# A nanobody against a MerR family regulator

The target is a MerR family transcriptional regulator from a Bacteroidales bacterium, and the sequence used may be only one domain of it. Its site is largely helical, with neighbouring loops and strands, and mixes nonpolar surface with charged side chains.

Target sequence: MEDSNRLYYSIGEVAKELEVSLPTLRFWETEFSQIKPHKNKRGVRFYTKKDIELLKQIHYLTKTCGYTIEGTKNYLNTKLVSDNKDENNTVNVELVRSLNEIKDFLLELKENL

Starting nanobody: QVQLQESGGGLVQPGGSLRLSCTASESLASIYEMGWYRQISGKERELVARIILSKDTTDYSDSVKGRFTITRDNTKNTVYLQMNSLKRGDTAVYYCNAMVRRGGDFEDIWGQGTQVTVSS

Structure prediction before any mutation:
């Protein structure tokens, strides 16, 4: 979608591309420690391609799929754990419990509409 | 909607101190973040200090670390910036900022700005 050879994007460019406000990006930077924007020597903040991929995933989960911030953190952590081949059953039980809690919360919101 | 009332600016000699105040029209519990930005003449606004109100976590620009301190008073819905050891390079318009949730997005609310002048 963007130029695949480009390594860095300004925060304004990413905000425009994702159609979110600049404070929303700052909020995600604060809540998701995996996102670590860099500064050039003029103090301008920018994102790497890895950062942008994470921001797009957070955007999709929160804006399209309706995940809460905590649910998004749990999803991302569960994806990392499930990629390890020595994963045990305890993680799978917690994932199912977390997904059921998200489902119950969303059903409660729907009923209160 | 949240409104911000700033006070405490003025003229001070190098090495002096000032305290800026910013009072929100709503409880600080409804605000995600408050802080101070400054605009040095001819430059873009830059972060000075911020406090994430739910986490009580602070962040400072490198140029002010050790000299400036941001604090809060929930009973007055007010955030303070204590500025010590002021330098001529700290001369700027200082703006209070609040970051508030609006639906699924966040919005910046800005104060009117207050002039801080450090001169001999």
């Amino acid at each position: 979608m963007e130029d695949s050879n480009r390594l860095y994007y300004s925060i304004g460019e990413v905000a425009k591309e994702l159609e979110v406000s600049l404070p929303t990006l700052r909020f995600w930077e604060t809540e998701f420690s995996q996102i670590k924007p860099h500064k050039n020597k003029r103090g301008v903040r920018f994102y790497t391609k890895k950062d942008i991929e994470l921001l797009k995933q957070i955007h999709y989960l929160t804006k399209t799929c309706g995940y809460t911030i905590e649910g998004t953190k749990n999803y991302l952590n569960t994806k990392l754990v499930s990629d390890n081949k020595d994963e045990n059953n305890t993680v799978n039980v917690e994932l199912v419990r977390s997904l059921n809690e998200i489902k119950d919360f969303l059903l409660e919101l729907k009923e209160n509409l | 909607q949240v409104q911000l009332q700033e006070s405490g600016g003025g003229l001070v000699q190098p090495g002096g101190s000032l305290r800026l105040s910013c009072t929100a029209s709503e409880s600080l519990a409804s605000i995600y973040e408050m802080g101070w930005y400054r605009q040095i003449s001819g430059k873009e606004r830059e972060l000075v200090a911020r406090i994430i109100l739910s986490k009580d976590t602070t962040d400072y620009s490198d140029s002010v670390k050790g000299r400036f301190t941001i604090t809060r008073d929930n009973t007055k819905n007010t955030v303070y910036l204590q500025m010590n050891s002021l330098k001529r390079g700290d001369t700027a318009v200082y703006y209070c900022n609040a970051m508030v949730r609006r639906g699924g997005d966040f919005e910046d609310i800005w104060g009117q700005g207050t002039q801080v002048t450090v001169s001999s």

Residues are numbered sequentially along each chain, not by an antibody scheme. All structures and all gains or losses in binding were computed, and none was checked by experiment. Each mutant was built on and compared with the template, meaning the best design up to that point.

At the start, the nanobody's CDR3 loop lay across target Ser21, Pro23, Thr24 and Phe27 and formed a salt bridge to target Arg26. CDR1 and CDR2 met the target around Thr30 and Glu31.

## CDR3 along the Pro23 to Phe27 helix

Asp105Ser was predicted to diminish binding. The CDR3 aspartate had rested against target Ser21 and hydrogen-bonded to it and to Thr24, whereas serine only grazed them. The shorter, uncharged side chain probably could not replace a carboxylate as a partner for these hydroxyl-bearing residues.

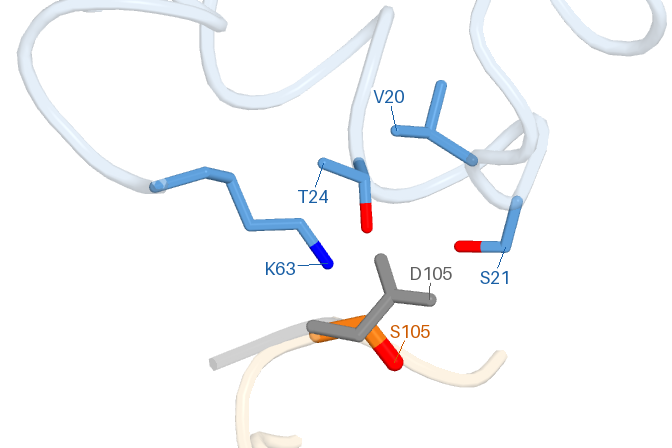
Asp105Ser near target Ser21, Thr24 and Lys63, with the old side chain gray, the new one orange and target residues blue. Each close-up shows one of several predicted models, with close polar atoms joined by dashes; some don't hold up in repeat predictions, and the text doesn't count them.

Phe106Gly was predicted to boost binding, and it became the template. The ring had covered target Pro23, Thr24 and Phe27, while glycine kept only the backbone hydrogen bonds to Ser21 and Thr24. However, the nanobody shifted: its Glu33 gained a salt bridge to target Arg26, and its Tyr32 settled against target Thr30 and Glu31. Hydrogen bonds from binder Gly104 to target Lys63 and from binder Asp105 to target Ser21 were lost. The ring may have been propping the nanobody away from a better overall fit.

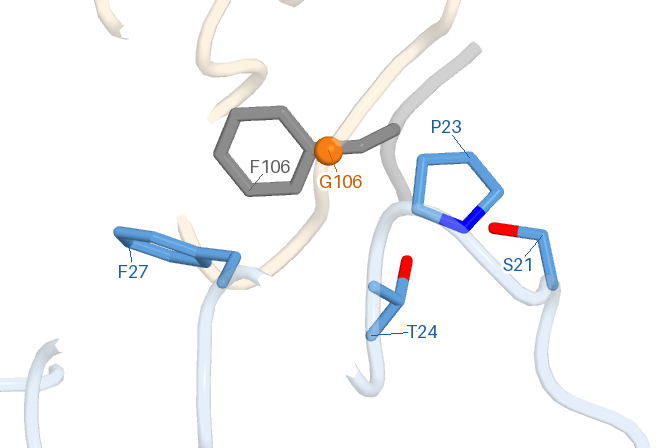
Phe106Gly beside target Ser21, Pro23, Thr24 and Phe27.

Met99Phe + Glu107Asp was predicted to diminish binding sharply. In CDR3, methionine had lain against target Pro23, Arg26 and Phe27, and phenylalanine traded Arg26 for Thr24. Position 107 lost its faint contact with target Pro23. The pose moved, bringing framework Tyr37 and Leu47 onto the target but breaking the bonds from binder Glu33 to target Arg26 and from binder Asp105 to target Thr24. A rigid ring may fit here less easily than methionine, though either swap could have been responsible.

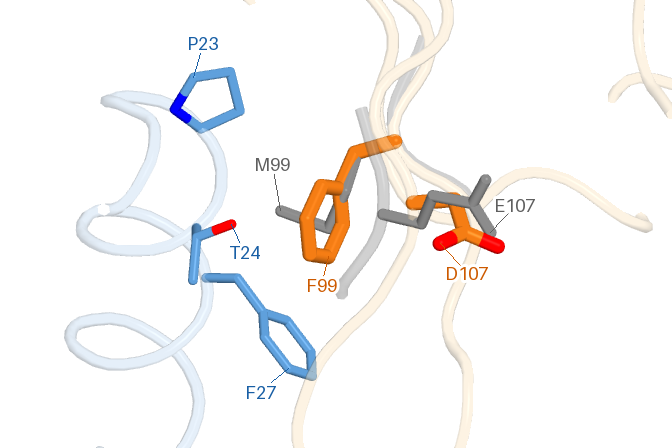
Met99Phe + Glu107Asp near target Pro23, Thr24 and Phe27, with the old binder laid onto the new pose.

## Arg26, Ile69 and the surface between them

Asn97Glu + Gly104Ile brought a predicted boost in binding, and both swaps were carried into the template. At the base of CDR3, asparagine had only brushed target Arg26, whereas glutamate formed a salt bridge with it. Isoleucine kept the glycine's backbone hydrogen bond to target Trp28 and added a nonpolar side chain against Thr62, Lys63 and Ile69. Pairing a charge and covering nonpolar surface are both plausible gains, but their shares could not be separated.

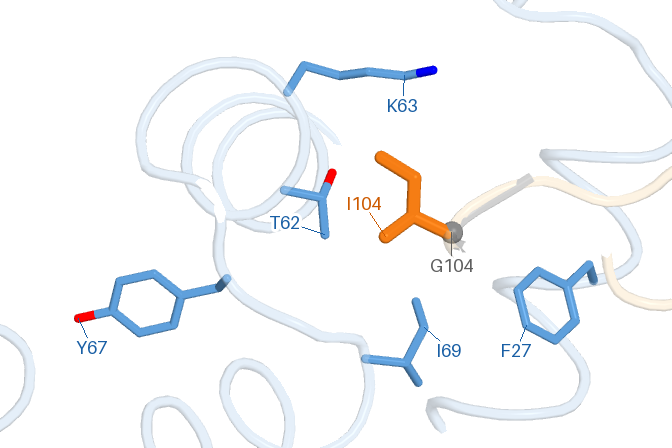
Gly104Ile among target Phe27, Thr62, Lys63, Tyr67 and Ile69.

With Glu33Gln + Gly106Phe, predicted binding was greatly diminished. Neutral glutamine in CDR1 gave up the salt bridge to target Arg26 and scarcely reached it. The restored ring again covered target Pro23, Thr24 and Phe27, and CDR2 regained bonds to target Thr30 and Glu31, while binder Tyr32 left Thr30. Those additions evidently did not offset the cost of the paired swaps.

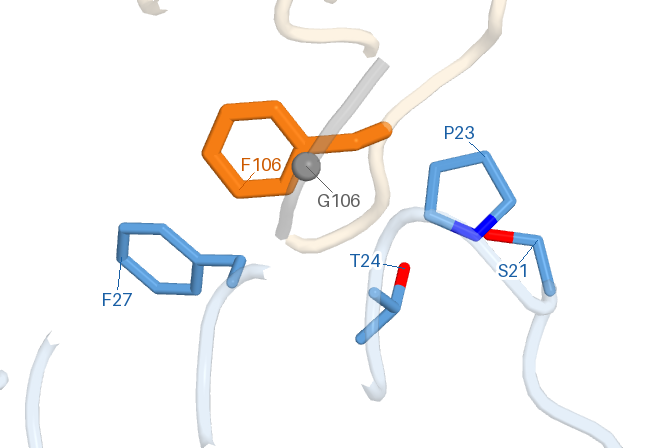
Gly106Phe against target Ser21, Pro23, Thr24 and Phe27.

Gly106Lys was predicted to diminish binding severely. Glycine had hydrogen-bonded through its backbone to target Thr24, but the lysine mutant could not be placed reliably, so its contacts are unknown. A long, charged side chain may be hard to accommodate so close to the helix.

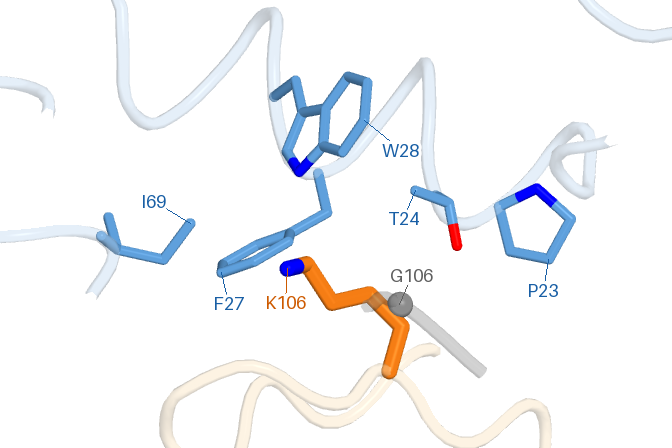
Gly106Lys laid onto the earlier design's pose, with target Pro23, Thr24, Phe27, Trp28 and Ile69.

For Gly103Tyr, the prediction was much diminished binding. This CDR3 glycine had lightly touched target Phe27 and Ile69, and tyrosine merely skimmed Arg26 instead. The nanobody moved, and its Asp59 lost a salt bridge to target Lys39. Since glycine permits backbone angles that other residues resist, the swap may have disturbed the loop's shape.

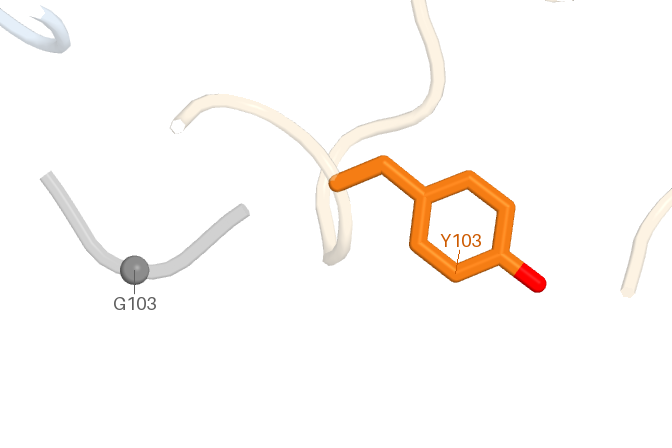
Gly103Tyr with the old binder laid onto the new pose and no target residue near enough to draw.

Asp59Gly + Gly106His was predicted to diminish binding heavily. It removed the CDR2 carboxylate that had paired with target Lys39 and put a ring where the backbone met target Thr24. No dependable model of the complex emerged. Crowding at 106 would fit the phenylalanine and lysine results, but histidine was not tested alone.

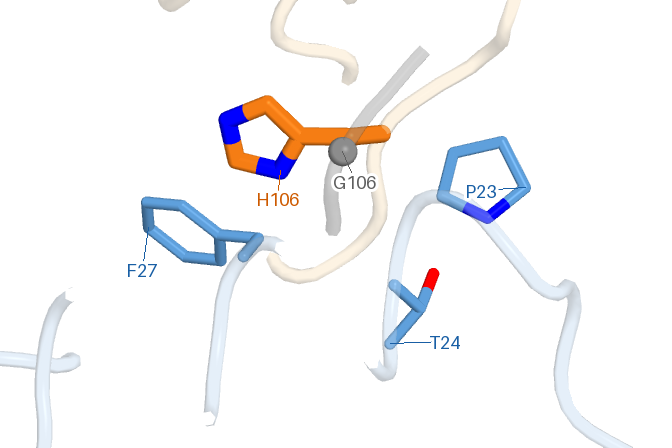
Gly106His near target Pro23, Thr24 and Phe27.

Met99Val + Ile104Leu led to a large predicted drop in binding. The shorter valine kept only glancing contact with target Arg26 and Phe27, where methionine had fitted snugly. Leucine retained the backbone bond to target Trp28 and contact with Thr62 and Ile69, but exchanged Lys63 for Thr68. Binder Tyr37 also gained a hydrogen bond to target Arg26. Lost reach at 99 is a reasonable explanation, although leucine's different branching may have mattered too.

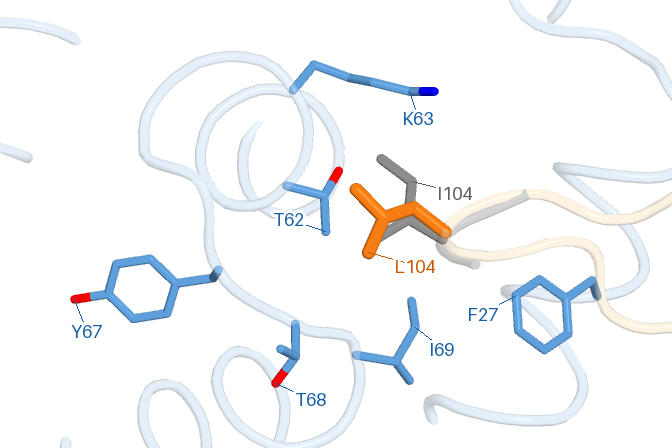
Ile104Leu among target Phe27, Thr62, Lys63, Tyr67, Thr68 and Ile69.

Met99Phe + Gly106Phe was expected to diminish binding steeply. The template's methionine had lain against target Arg26 and Phe27, with the glycine backbone bonded to Thr24, but the mutant's placement was too uncertain to read. Two rings may have competed for the same stretch of helix.

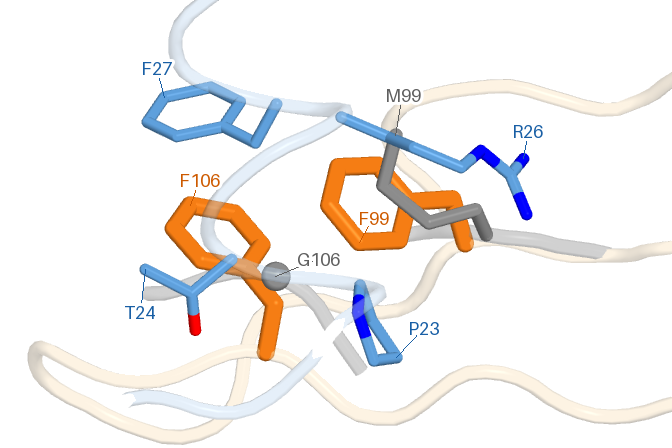
Met99Phe + Gly106Phe near target Pro23, Thr24, Arg26 and Phe27.

## The rim at Glu70 and Lys39

Arg101Val + Ile104Val left predicted binding about the same, so the template stayed. In CDR3, Val101 still touched target Phe27 but lost the arginine's contact with Ile69 and its salt bridge to Glu70. Val104 preserved the isoleucine's contacts. Binder Glu33 let go of target Arg26, while binder Arg50 moved away from that like charge and CDR2 gained bonds to target Thr30 and Glu31. These changes may have roughly cancelled.

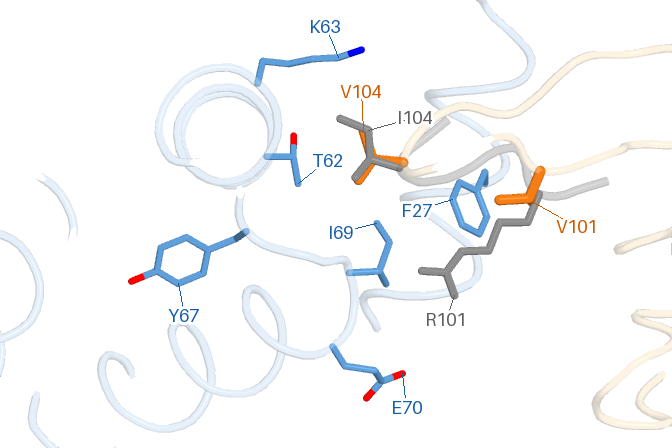
Arg101Val + Ile104Val with target Phe27, Thr62, Lys63, Tyr67, Ile69 and Glu70.

Asp59Gln made no clear difference to predicted binding and was not kept. The salt bridge to target Lys39 disappeared, and glutamine found no lasting partner. That ion pair probably contributed little, as is common when water competes for both charges.

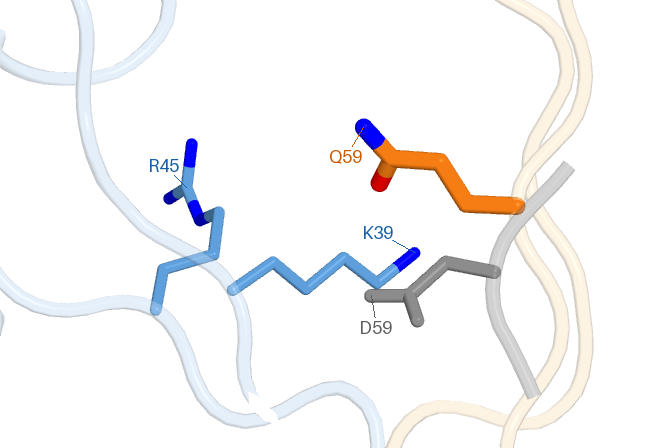
Asp59Gln near target Lys39 and Arg45.

## The CDR3 loop from 104 to 108

Ile104Gly + Gly106Phe was predicted to diminish binding. Position 104 lost its side-chain contacts with target Thr62, Lys63 and Ile69, and its backbone bond switched from Trp28 to Lys63. Phe106 covered target Pro23, Thr24 and Phe27. The pose shifted, strengthening CDR2's contact with target Thr30 and Glu31 but separating binder Glu33 from target Arg26. This resembled the starting arrangement, suggesting that Glu97 alone could not sustain the template's advantage.

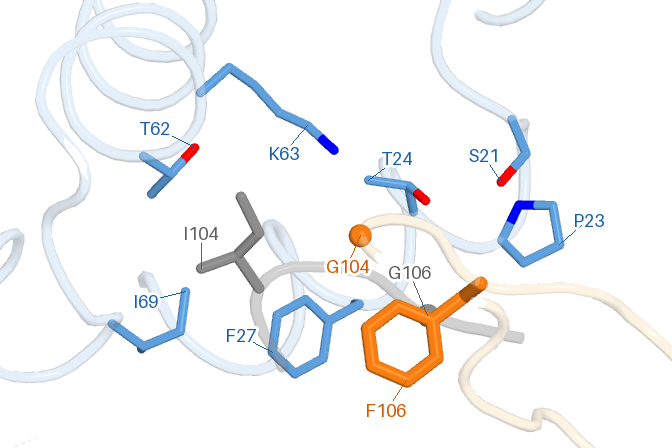
Ile104Gly + Gly106Phe with target Ser21, Pro23, Thr24, Phe27, Thr62, Lys63 and Ile69.

Gly106Phe by itself was predicted to diminish binding greatly. The ring added its familiar contacts with target Pro23, Thr24 and Phe27, and CDR2 gained at Thr30 and Glu31, but binder Glu33 again lost target Arg26. This swap was thus enough for a large loss, leaving the effects of its earlier partners, such as Glu33Gln, unresolved. The contacts do not explain why it cost less alongside Gly104, though a more flexible loop might accommodate the ring better.

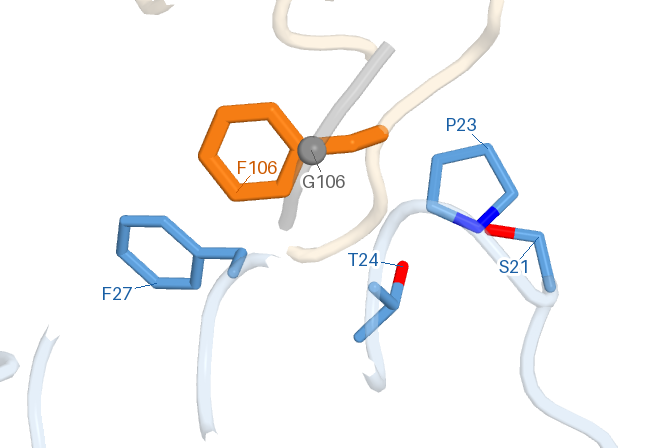
Gly106Phe alone, beside target Ser21, Pro23, Thr24 and Phe27.

Glu107Tyr + Asp108Tyr strongly diminished binding in the prediction. Position 107 remained at the fringe of target Pro23. Tyr108 still leaned on that proline but lacked the aspartate's salt bridge to target Arg26. Binder Tyr32 also left target Thr30 and Glu31, bonding to the backbone of Pro23 instead. Removing two negative charges near an arginine probably hurt, and the added bulk may have too.

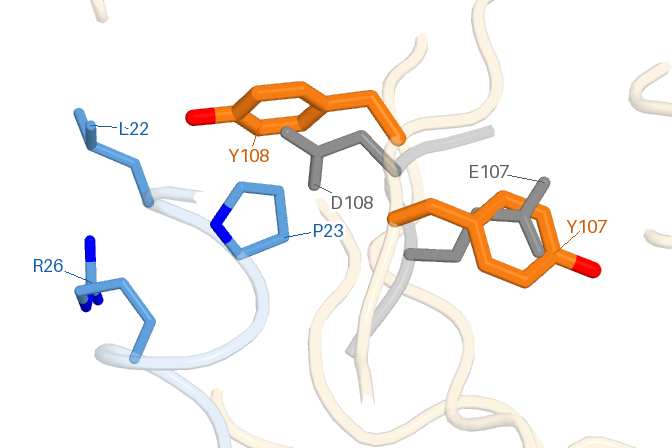
Glu107Tyr + Asp108Tyr near target Leu22, Pro23 and Arg26.

## CDR2 and CDR3 contacts across the site

Asp59Glu + Ile104Val was predicted to leave binding essentially unchanged and was not adopted. The longer glutamate paired with target Arg45 as well as Lys39, and binder Lys55 bonded to the backbone of target Thr30. Valine kept target Trp28, Thr62 and Ile69 but lost Lys63. The result fitted a tolerant position 59 and a position 104 that accepts either of these branched side chains.

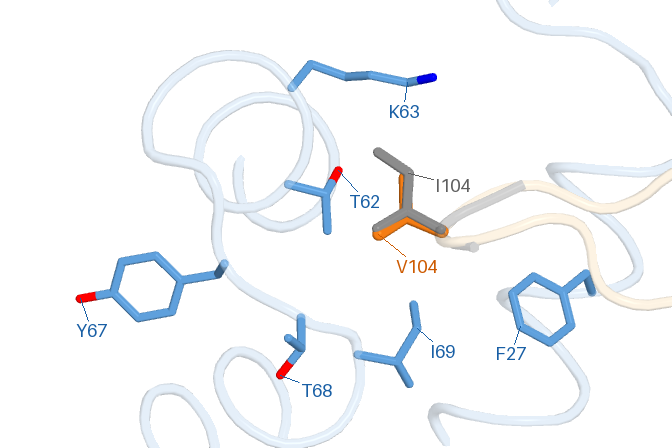
Ile104Val among target Phe27, Thr62, Lys63, Tyr67, Thr68 and Ile69.

Ser54Gly had little effect on predicted binding, and the template stood. This CDR2 serine had only a marginal contact with target Thr30 and glycine had no persistent one, so there was probably little to lose.

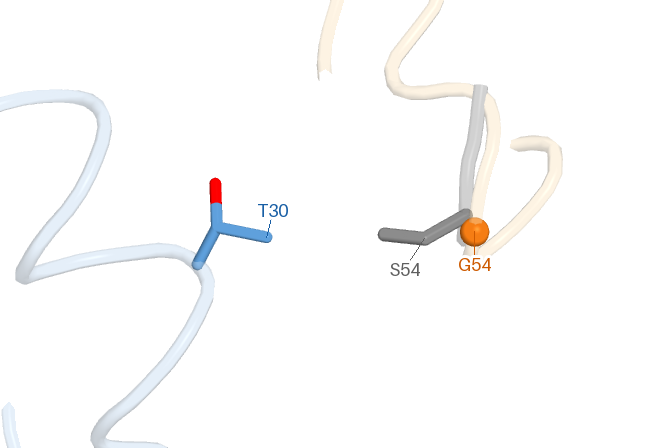
Ser54Gly near target Thr30.

Gly106Phe + Asp108Tyr was predicted to diminish binding by a wide margin. Phenylalanine again covered target Pro23, Thr24 and Phe27, while tyrosine kept Pro23 but gave up the salt bridge to Arg26. Binder Glu97 also lost its bridge to that arginine, and binder Asp59 its bridge to target Lys39, despite CDR2 gains at Thr30 and Glu31. Since Gly106Phe alone was already so costly, the tyrosine's share was unclear.

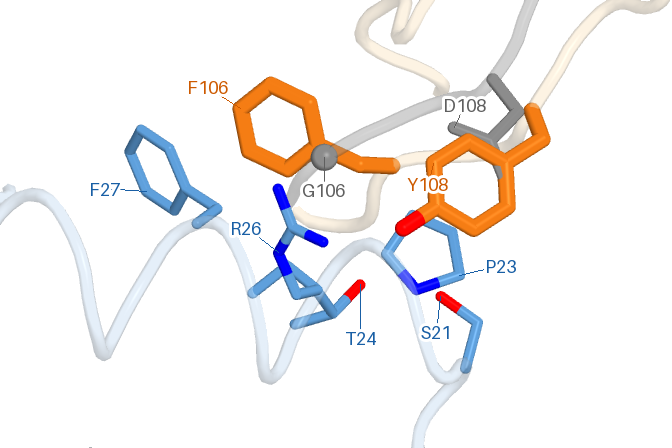
Gly106Phe + Asp108Tyr with target Ser21, Pro23, Thr24, Arg26 and Phe27.

## What this target asks of a binder

The best design was the template carrying Asn97Glu + Gly104Ile + Phe106Gly. It was predicted to bind far better than the starting nanobody, with a confidently modelled interface.

Final nanobody: QVQLQESGGGLVQPGGSLRLSCTASESLASIYEMGWYRQISGKERELVARIILSKDTTDYSDSVKGRFTITRDNTKNTVYLQMNSLKRGDTAVYYCEAMVRRGIDGEDIWGQGTQVTVSS

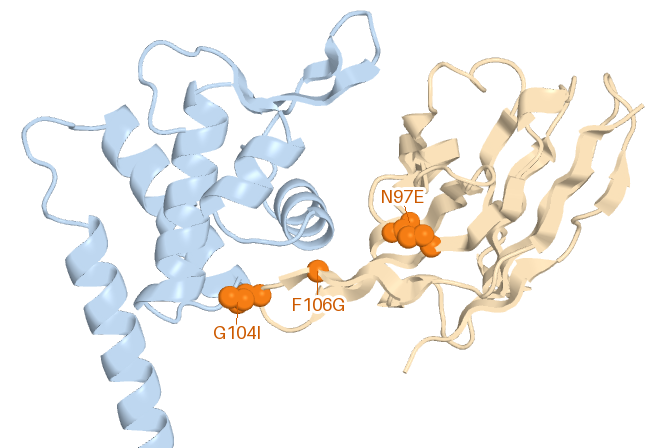
The whole final complex, with the target pale blue, the binder pale orange and side chains that differ from the start as orange spheres.

The predictions favor acidic side chains around target Arg26, supplied here by binder Glu33, Glu97 and Asp108. They also favor Asp105, which in the final model bonded to target Thr24 and Lys63. Nonpolar contact came from binder Met99 and Tyr32 on target Phe27, and from isoleucine at 104 against target Thr62, Lys63 and Ile69, where valine also appeared acceptable. Binder positions 54, 59 and probably 101 were more forgiving.

Above all, the predictions favor glycine at binder position 106, with its backbone bonded to target Thr24 and no side chain in the way. They argue against bulk at 106 or 103 and, less certainly because those swaps came in pairs, against replacing Met99 or trading the acids at 107 and 108 for rings. On this target, a residue that made more contacts of its own could still give a poorer predicted fit for the whole nanobody.